Client: The target is a bacterial STAS/SEC14 domain-containing protein, possibly just one domain of it. The site is a mostly helical surface bordered by a strand, and the binder is a nanobody.

Target sequence: MAIAFNYIVENDLFRVKASGKDENLEEVNAYGMVIIKAALDHGSVRVLCDESCLEYSLGTIDTFESARFISQHAPKIAKIAILCRAEDFDTAIFWETVAVNRGLQVRVFNRADKAEEWLNIS

Starting nanobody: DVQLQASGGGSVQAGGSLRLSCVASQNISRFVFMGWYRQVPGSQRERVALIYGDRTNYAGSVEGRFTISRDNAKNSIYLQMNNLKPEDSAVYYCRAGGFRSYWGQGTQVTVSS

Folding the sequences together gives this model.
């Protein structure tokens, strides 16, 4: 099952809703590039990626490479919250650590209220 | 190459407290995260608590009752477990994670009614 997603722009907030299963690095990077380009085109400085319906299935090497690739292309000024399934949180923390070490303002969450609080969405 | 030694388990009545310890054979500042997991027979291990950077994360079933902490000088993490319930009974494992993961042997926690 591939990654299905859509996004909407609300003022300076970019919202993504994704579902399905991330099964390979190429698909994950393609999804990420679409989101990055769209956020850049709209000048979004706050990004909420709701991936709570997306199953993470990348191995450790591909997870590392995904974080490295996205960090190379994503805008460093944007504040990015990623909401994941509770059972994927360990993988998400590893991804976050790699991305943060490469300069992204990103944080992963397994609760929507915490993600919105971090982005200052009242 | 990394050895994790978990200890502090035991038997306690419901409402009681226990403190688990996990000592690593290497400097724990090297790991991306450390944490506690638990497993009952026939089930998969489930995350209980993680510590990473200056942050912590807890399973909803233990939030407010359990506290994870870290002491870099002693290469250790701890799990303070308060207001224990029978459903907290399990083998508790510590984990050090990153590019590779390392697991301790586990320590049994038994909470009786």
């Amino acid at each position: 099952m591939a990654i299905a997603f859509n996004y909407i722009v609300e003022n300076d907030l970019f919202r993504v809703k994704a579902s399905g299963k991330d099964e390979n690095l190429e698909e994950v990077n393609a999804y990420g590039m679409v989101i990055i380009k769209a956020a850049l085109d709209h000048g979004s400085v706050r990004v909420l990626c709701d991936e709570s319906c997306l199953e993470y299935s990348l191995g450790t090497i591909d997870t590392f490479e995904s974080a490295r690739f996205i960090s190379q292309h994503a805008p460093k000024i944007a504040k990015i919250a990623i909401l994941c399934r509770a059972e994927d949180f360990d993988t998400a923390i590893f991804w976050e650590t790699v991305a943060v070490n490469r300069g992204l303002q990103v944080r992963v969450f397994n609760r929507a209220d915490k993600a919105e609080e971090w982005l200052n969405i009242s | 190459d990394v050895q994790l030694q978990a200890s502090g388990g035991g038997s306690v009545q419901a409402g009681g407290s226990l403190r688990l310890s996990c000592v690593a054979s290497q400097n724990i500042s090297r790991f991306v995260f450390m944490g506690w997991y638990r497993q009952v027979p026939g089930s998969q291990r489930e995350r209980v608590a993680l510590i990473y950077g200056d942050r912590t994360n807890y399973a909803g079933s233990v939030e407010g009752r359990f506290t994870i902490s870290r002491d870099n000088a002693k290469n250790s993490i701890y799990l303070q477990m308060n207001n224990l319930k029978p459903e907290d009974s399990a083998v508790y494992y510590c984990r050090a994670g990153g590019f590779r993961s390392y697991w301790g042997q586990g320590t049994q926690v038994t909470v009786s009614s």

What should I know about this site?

Consultant: It combines the target's hydrophobic F64, F89, I93, F94 and V98 with polar T60 and T97, acidic D90 and E96, and basic R107. Numbering runs sequentially along each chain, without an antibody scheme. All structures and binding effects here are predicted by computer, not measured at the bench. Each step is compared with the working design, the best so far.

Client: What does N57→Y do in the binder's CDR2?

Consultant: It is predicted to impair binding severely. N57 rests against the target's F89, but with tyrosine the binder has no reliable placement. The larger ring may not fit there.

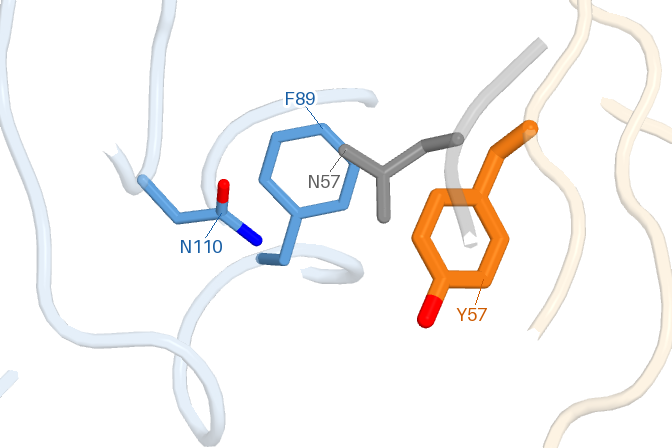
N57→Y near the target's F89 and N110, with the old side chain gray, the new one orange and target residues blue. In every panel, a dashed line is a polar contact in that particular model; the discussion ignores those that don't recur across predictions.

Client: And N57→S?

Consultant: Predicted binding is reduced, though less drastically. Again there is no dependable model of the complex. Since a smaller residue also loses ground, asparagine's particular shape and polarity may be what suits the spot beside F89.

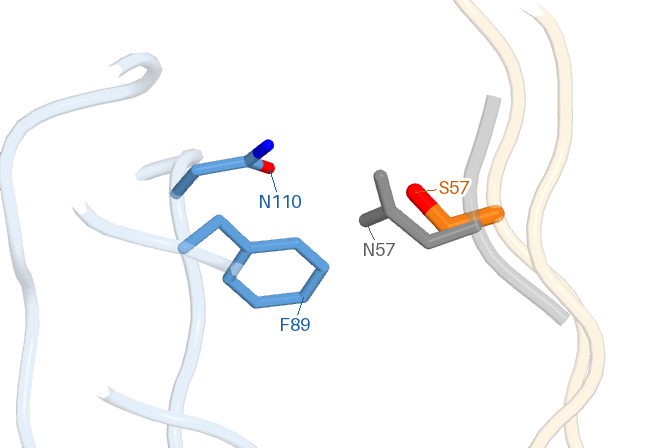
N57→S beside the target's F89 and N110.

Client: What about N57→Y together with F99→M in CDR3?

Consultant: That is expected to be a much weaker binder. The original F99 lies against the target's T60, F64 and F94, while the variant's position is uncertain. N57→Y is very damaging alone, so this says little about methionine.

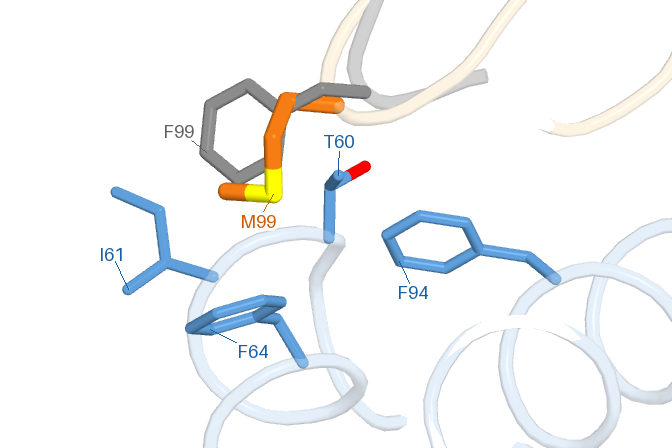
F99→M with the target's T60, I61, F64 and F94.

Client: How do V32→M in CDR1 and G97→K in CDR3 fare?

Consultant: Together they are predicted to improve binding greatly. V32 touches the target's F94 and T97. The longer methionine keeps those, reaches V98 and gains a backbone hydrogen bond to T97. Where G97 has no steady contact, lysine hydrogen-bonds to the target's T60 and leans on F94.

Elsewhere, the binder's F33 gains F94 and its R47 forms a salt bridge with D90, while its Y52 leaves F89. Fuller coverage around F94 probably helps, but neither swap can take the credit alone. Both enter the working design.

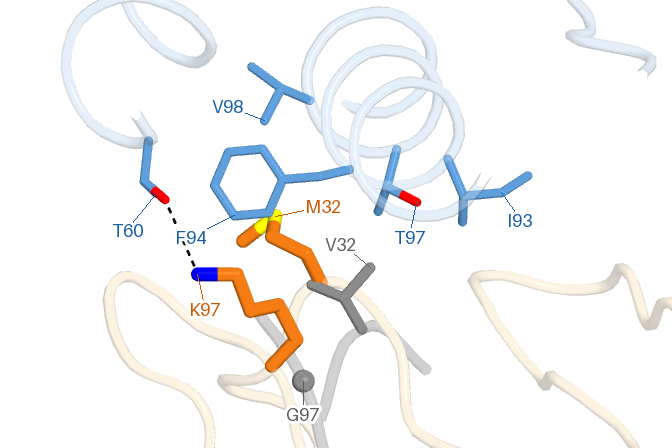
V32→M and G97→K among the target's T60, I93, F94, T97 and V98.

Client: What happens with Y52→E in CDR2 and R95→T in CDR3?

Consultant: Predicted binding is sharply reduced, with no trustworthy arrangement of the chains. In the working design, Y52 contacts the target's I93 and E96, and R95 forms a salt bridge with D90. The pair puts an acid near E96 and removes D90's positive partner. Either could be costly.

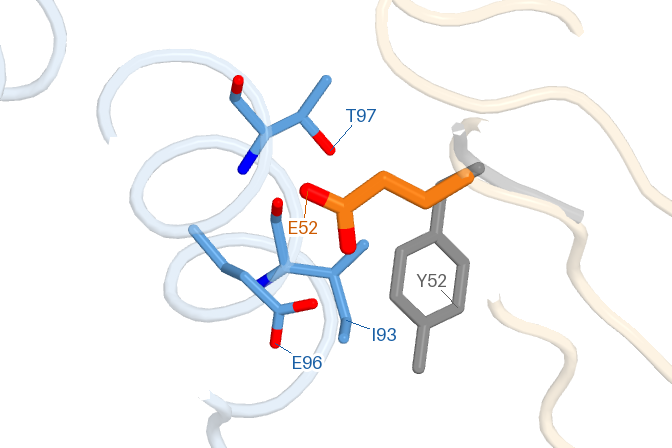
Y52→E laid onto the earlier design's pose, near the target's I93, E96 and T97.

Client: And Y52→R by itself?

Consultant: It is predicted to be harmful. Arginine forms a salt bridge with the target's E96, and touches and hydrogen-bonds to T97. The binder's Y37 also gains contact with D90, and its R55 with I93 and E96. But position 52 loses I93, suggesting that an aromatic ring there is worth more than the added charge pairing.

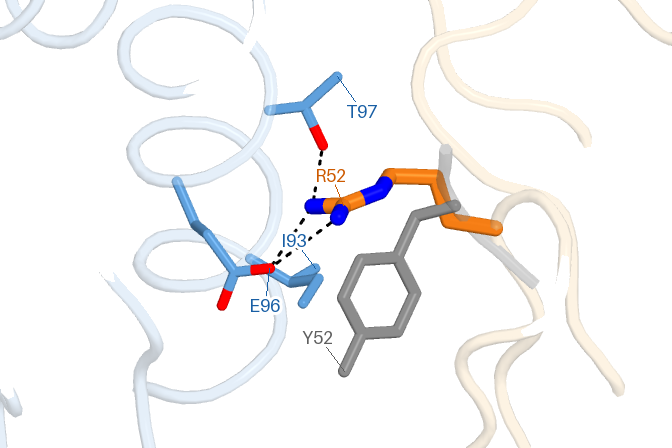
Y52→R with the target's I93, E96 and T97.

Client: What does F33→G do in CDR1?

Consultant: The variant is predicted to bind far more weakly. F33 sits against the target's D90, I93 and F94, and with glycine no convincing complex emerges. Removing the ring probably leaves a gap in the middle of the interface.

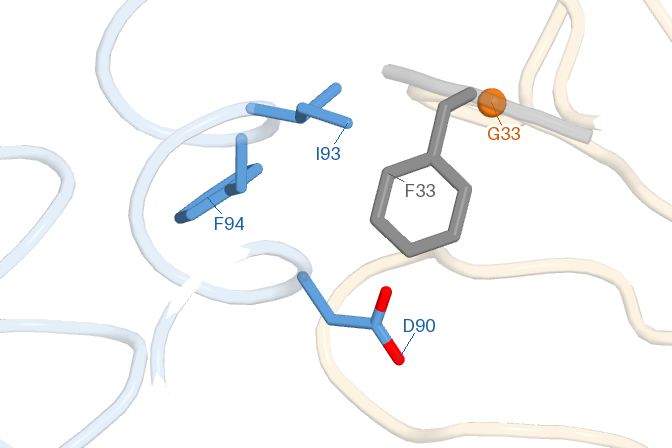
F33→G facing the target's D90, I93 and F94.

Client: How about L50→Y in CDR2?

Consultant: That is predicted to be very harmful. Leucine makes a hydrophobic contact with the target's F89, whereas the tyrosine variant cannot be placed with confidence. A broad, rigid ring may crowd this space.

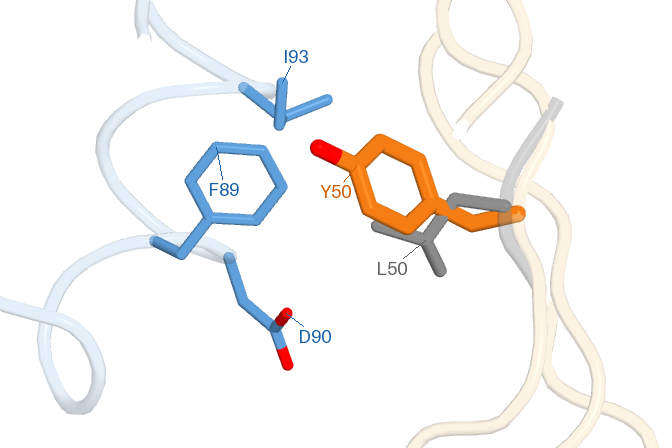
L50→Y laid onto the earlier design's pose, by the target's F89, D90 and I93.

Client: And L50→M?

Consultant: This is expected to be a weaker binder, though the loss is smaller than with tyrosine. Methionine keeps F89 and adds I93, so the contacts don't explain the drop. Leucine's compact, branched shape may simply fit better.

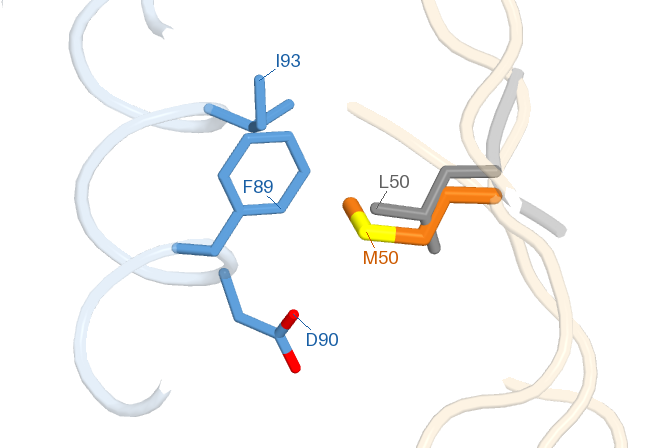
L50→M by the target's F89, D90 and I93.

Client: What about N57→E with K97→S?

Consultant: The combination is predicted to impair binding heavily, and its binding geometry is unresolved. It replaces the asparagine beside the target's F89 with an acid, and removes the lysine that reaches T60 and F94. Serine is probably too short to do that job, but the two effects can't be separated.

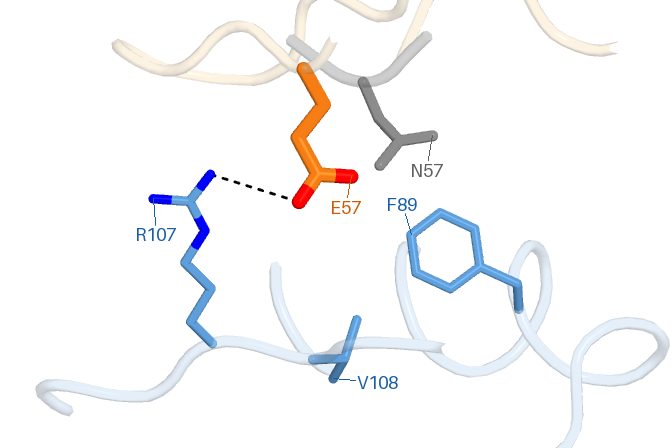
N57→E near the target's F89, R107 and V108.

Client: And L50→K with R55→Q, both in CDR2?

Consultant: Predicted binding is greatly reduced, leaving no credible placement. In the working design, R55 forms a salt bridge with the target's E96 and lies against R107, despite their like charges. Glutamine cannot make that bridge, and lysine brings a charge to leucine's hydrophobic spot by F89. Either change may be responsible.

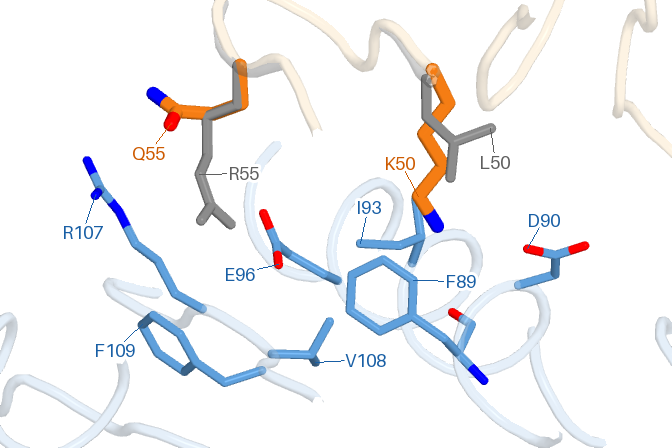
L50→K and R55→Q laid onto the earlier design's pose, with the target's F89, I93, E96 and R107.

Client: What does F33→V give?

Consultant: A much weaker binder is expected. Valine keeps the target's I93 but loses D90 and F94, and the binder's M32 loses its backbone hydrogen bond to T97. Taken with the glycine result, this suggests that position 33 needs the ring's reach as well as its hydrophobicity.

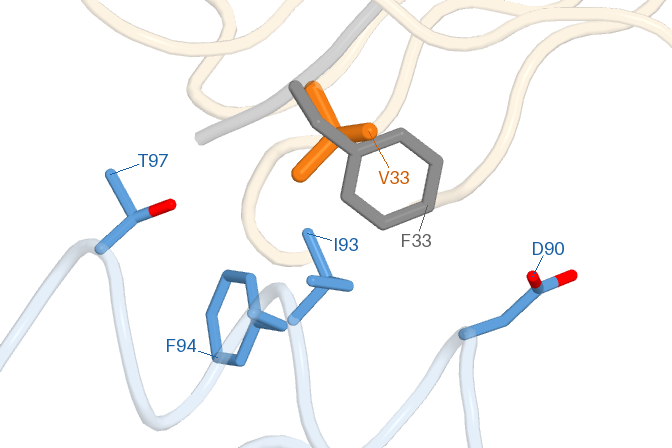
F33→V with the target's D90, I93, F94 and T97.

Client: How does G98→V in CDR3 fare?

Consultant: It is predicted to be highly harmful. The binder's G98 only grazes the target's T60 and F94, yet valine leaves the complex poorly defined. The loop may need glycine's backbone freedom, or lack room for a branched side chain.

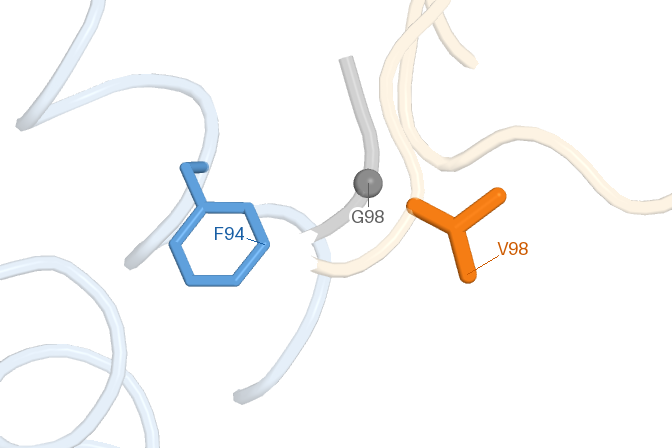
G98→V near the target's F94.

Client: And S101→D, also in CDR3?

Consultant: Predicted binding is improved. Neither serine nor aspartate makes a lasting contact with the target, so the contacts offer no explanation. An indirect effect on the loop's shape is possible. D101 joins the working design.

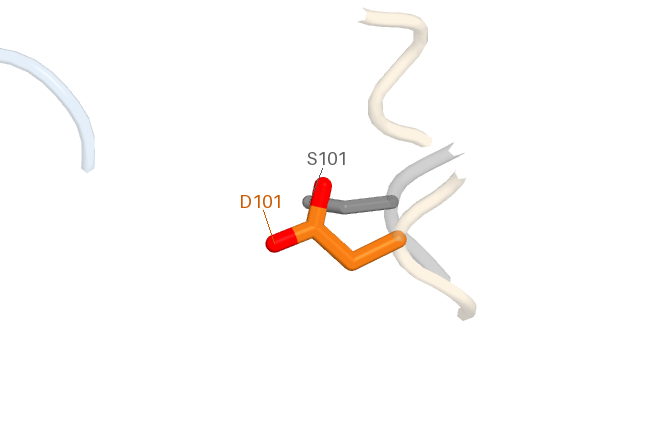
S101→D, with no target residue close enough to be drawn.

Client: What about Y52→W?

Consultant: The variant is predicted to bind more tightly. Tryptophan keeps tyrosine's contacts with the target's I93 and E96, reaches F89 and hydrogen-bonds to E96. The binder's R55 also gains a hydrogen bond to the backbone of V108. A broad ring with an NH donor seems well suited to a spot where hydrophobic residues meet an acid. W52 is carried forward.

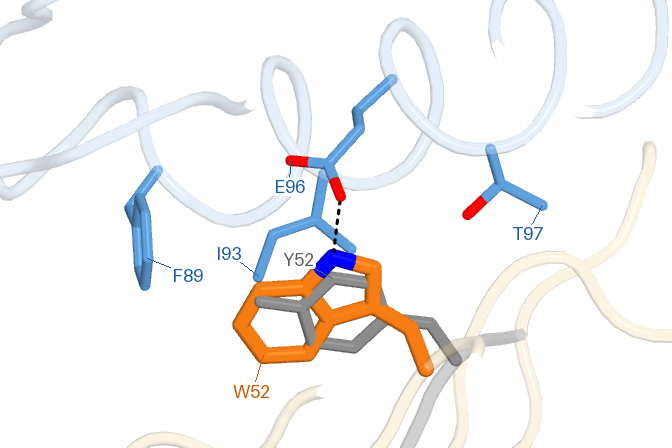
Y52→W with the target's F89, I93, E96 and T97.

Client: What happens with R55→E and N57→M?

Consultant: They are predicted to impair binding severely, and no reliable complex results. R55 links the target's E96, R107 and V108 backbone. Glutamate might welcome R107, but it would likely repel E96 and cannot donate that hydrogen bond. N57 is also displaced from beside F89, so the blame can't be assigned.

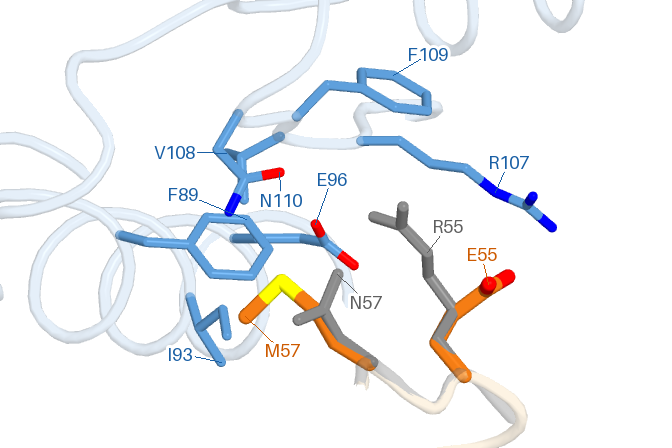
R55→E and N57→M laid onto the earlier design's pose, near the target's F89, E96, R107 and V108.

Client: And R95→Y?

Consultant: Predicted binding is reduced. The salt bridge to the target's D90 disappears, and tyrosine finds no steady partner. The binder's F33 loses F94, and its L50 loses F89. Its F99 gains F94 and its E63 pairs with the target's R111, but these apparently don't compensate.

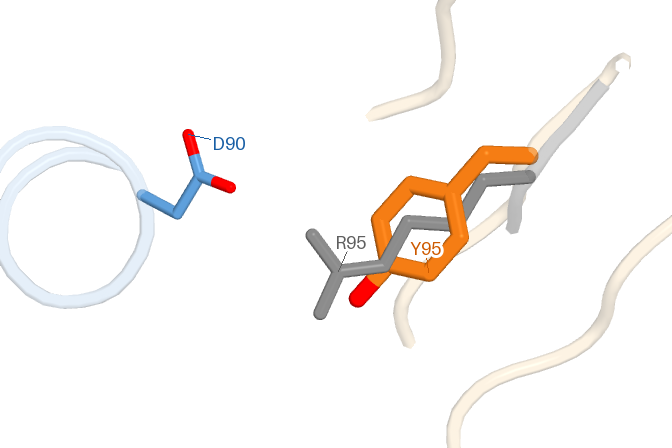
R95→Y near the target's D90.

Client: What does R55→K do?

Consultant: It is predicted to bind far more weakly, with no dependable placement. Lysine keeps the positive charge, so charge alone seems insufficient. Arginine's flat guanidinium group can probably serve the target's E96 and V108 backbone while lying against R107, which lysine's single amine would struggle to do.

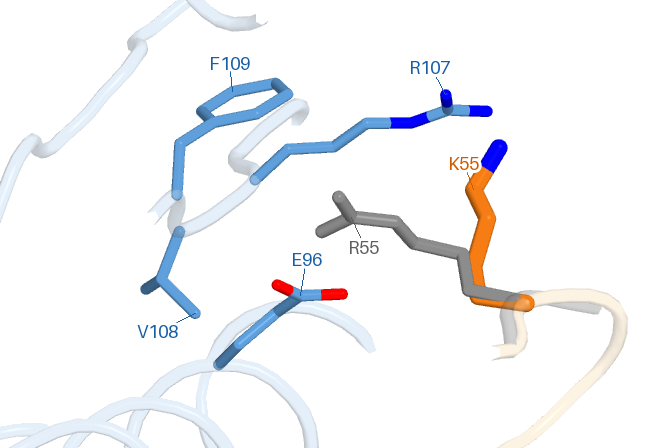
R55→K laid onto the earlier design's pose, with the target's E96, R107, V108 and F109.

Client: Which design comes out best overall?

Consultant: The one carrying V32→M, Y52→W, G97→K and S101→D. It is expected to be a much stronger binder than the start, and its interface is modelled with confidence.

Final sequence: DVQLQASGGGSVQAGGSLRLSCVASQNISRFMFMGWYRQVPGSQRERVALIWGDRTNYAGSVEGRFTISRDNAKNSIYLQMNNLKPEDSAVYYCRAKGFRDYWGQGTQVTVSS

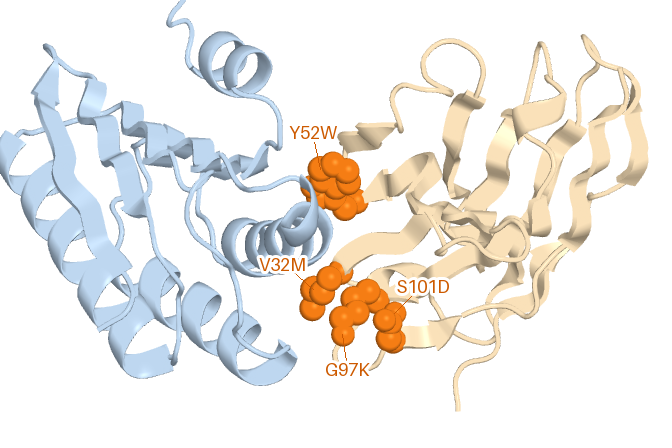
The whole final complex, with the target pale blue, the binder pale orange and side chains that differ from the start as orange spheres.

Client: So what does this target want from a binder?

Consultant: The predictions favor close hydrophobic coverage of the target's F89, I93 and F94. On the binder, that means a large ring at F33, a compact branched side chain at L50 and a broad aromatic at W52, which also hydrogen-bonds to E96. The long side chains of M32 and K97, favored as a pair, extend the interface to the target's V98 and T60.

They also favor arginines facing the target's acids: R95 for D90, and R55 for E96 and the neighboring strand. The binder's N57 and G98 are best kept, and D101 is favored for unclear reasons. Its Y37, R47 and F99 contact D90, F89 and F64 respectively, but no step tests them individually.

The predictions argue against shrinking F33, replacing L50 with something longer or bulkier, giving up the aromatic ring at 52, or substituting either arginine, even with lysine at 55. An extra contact or a matching charge does not by itself ensure better predicted binding, and the shape of the side chain appears to matter as well.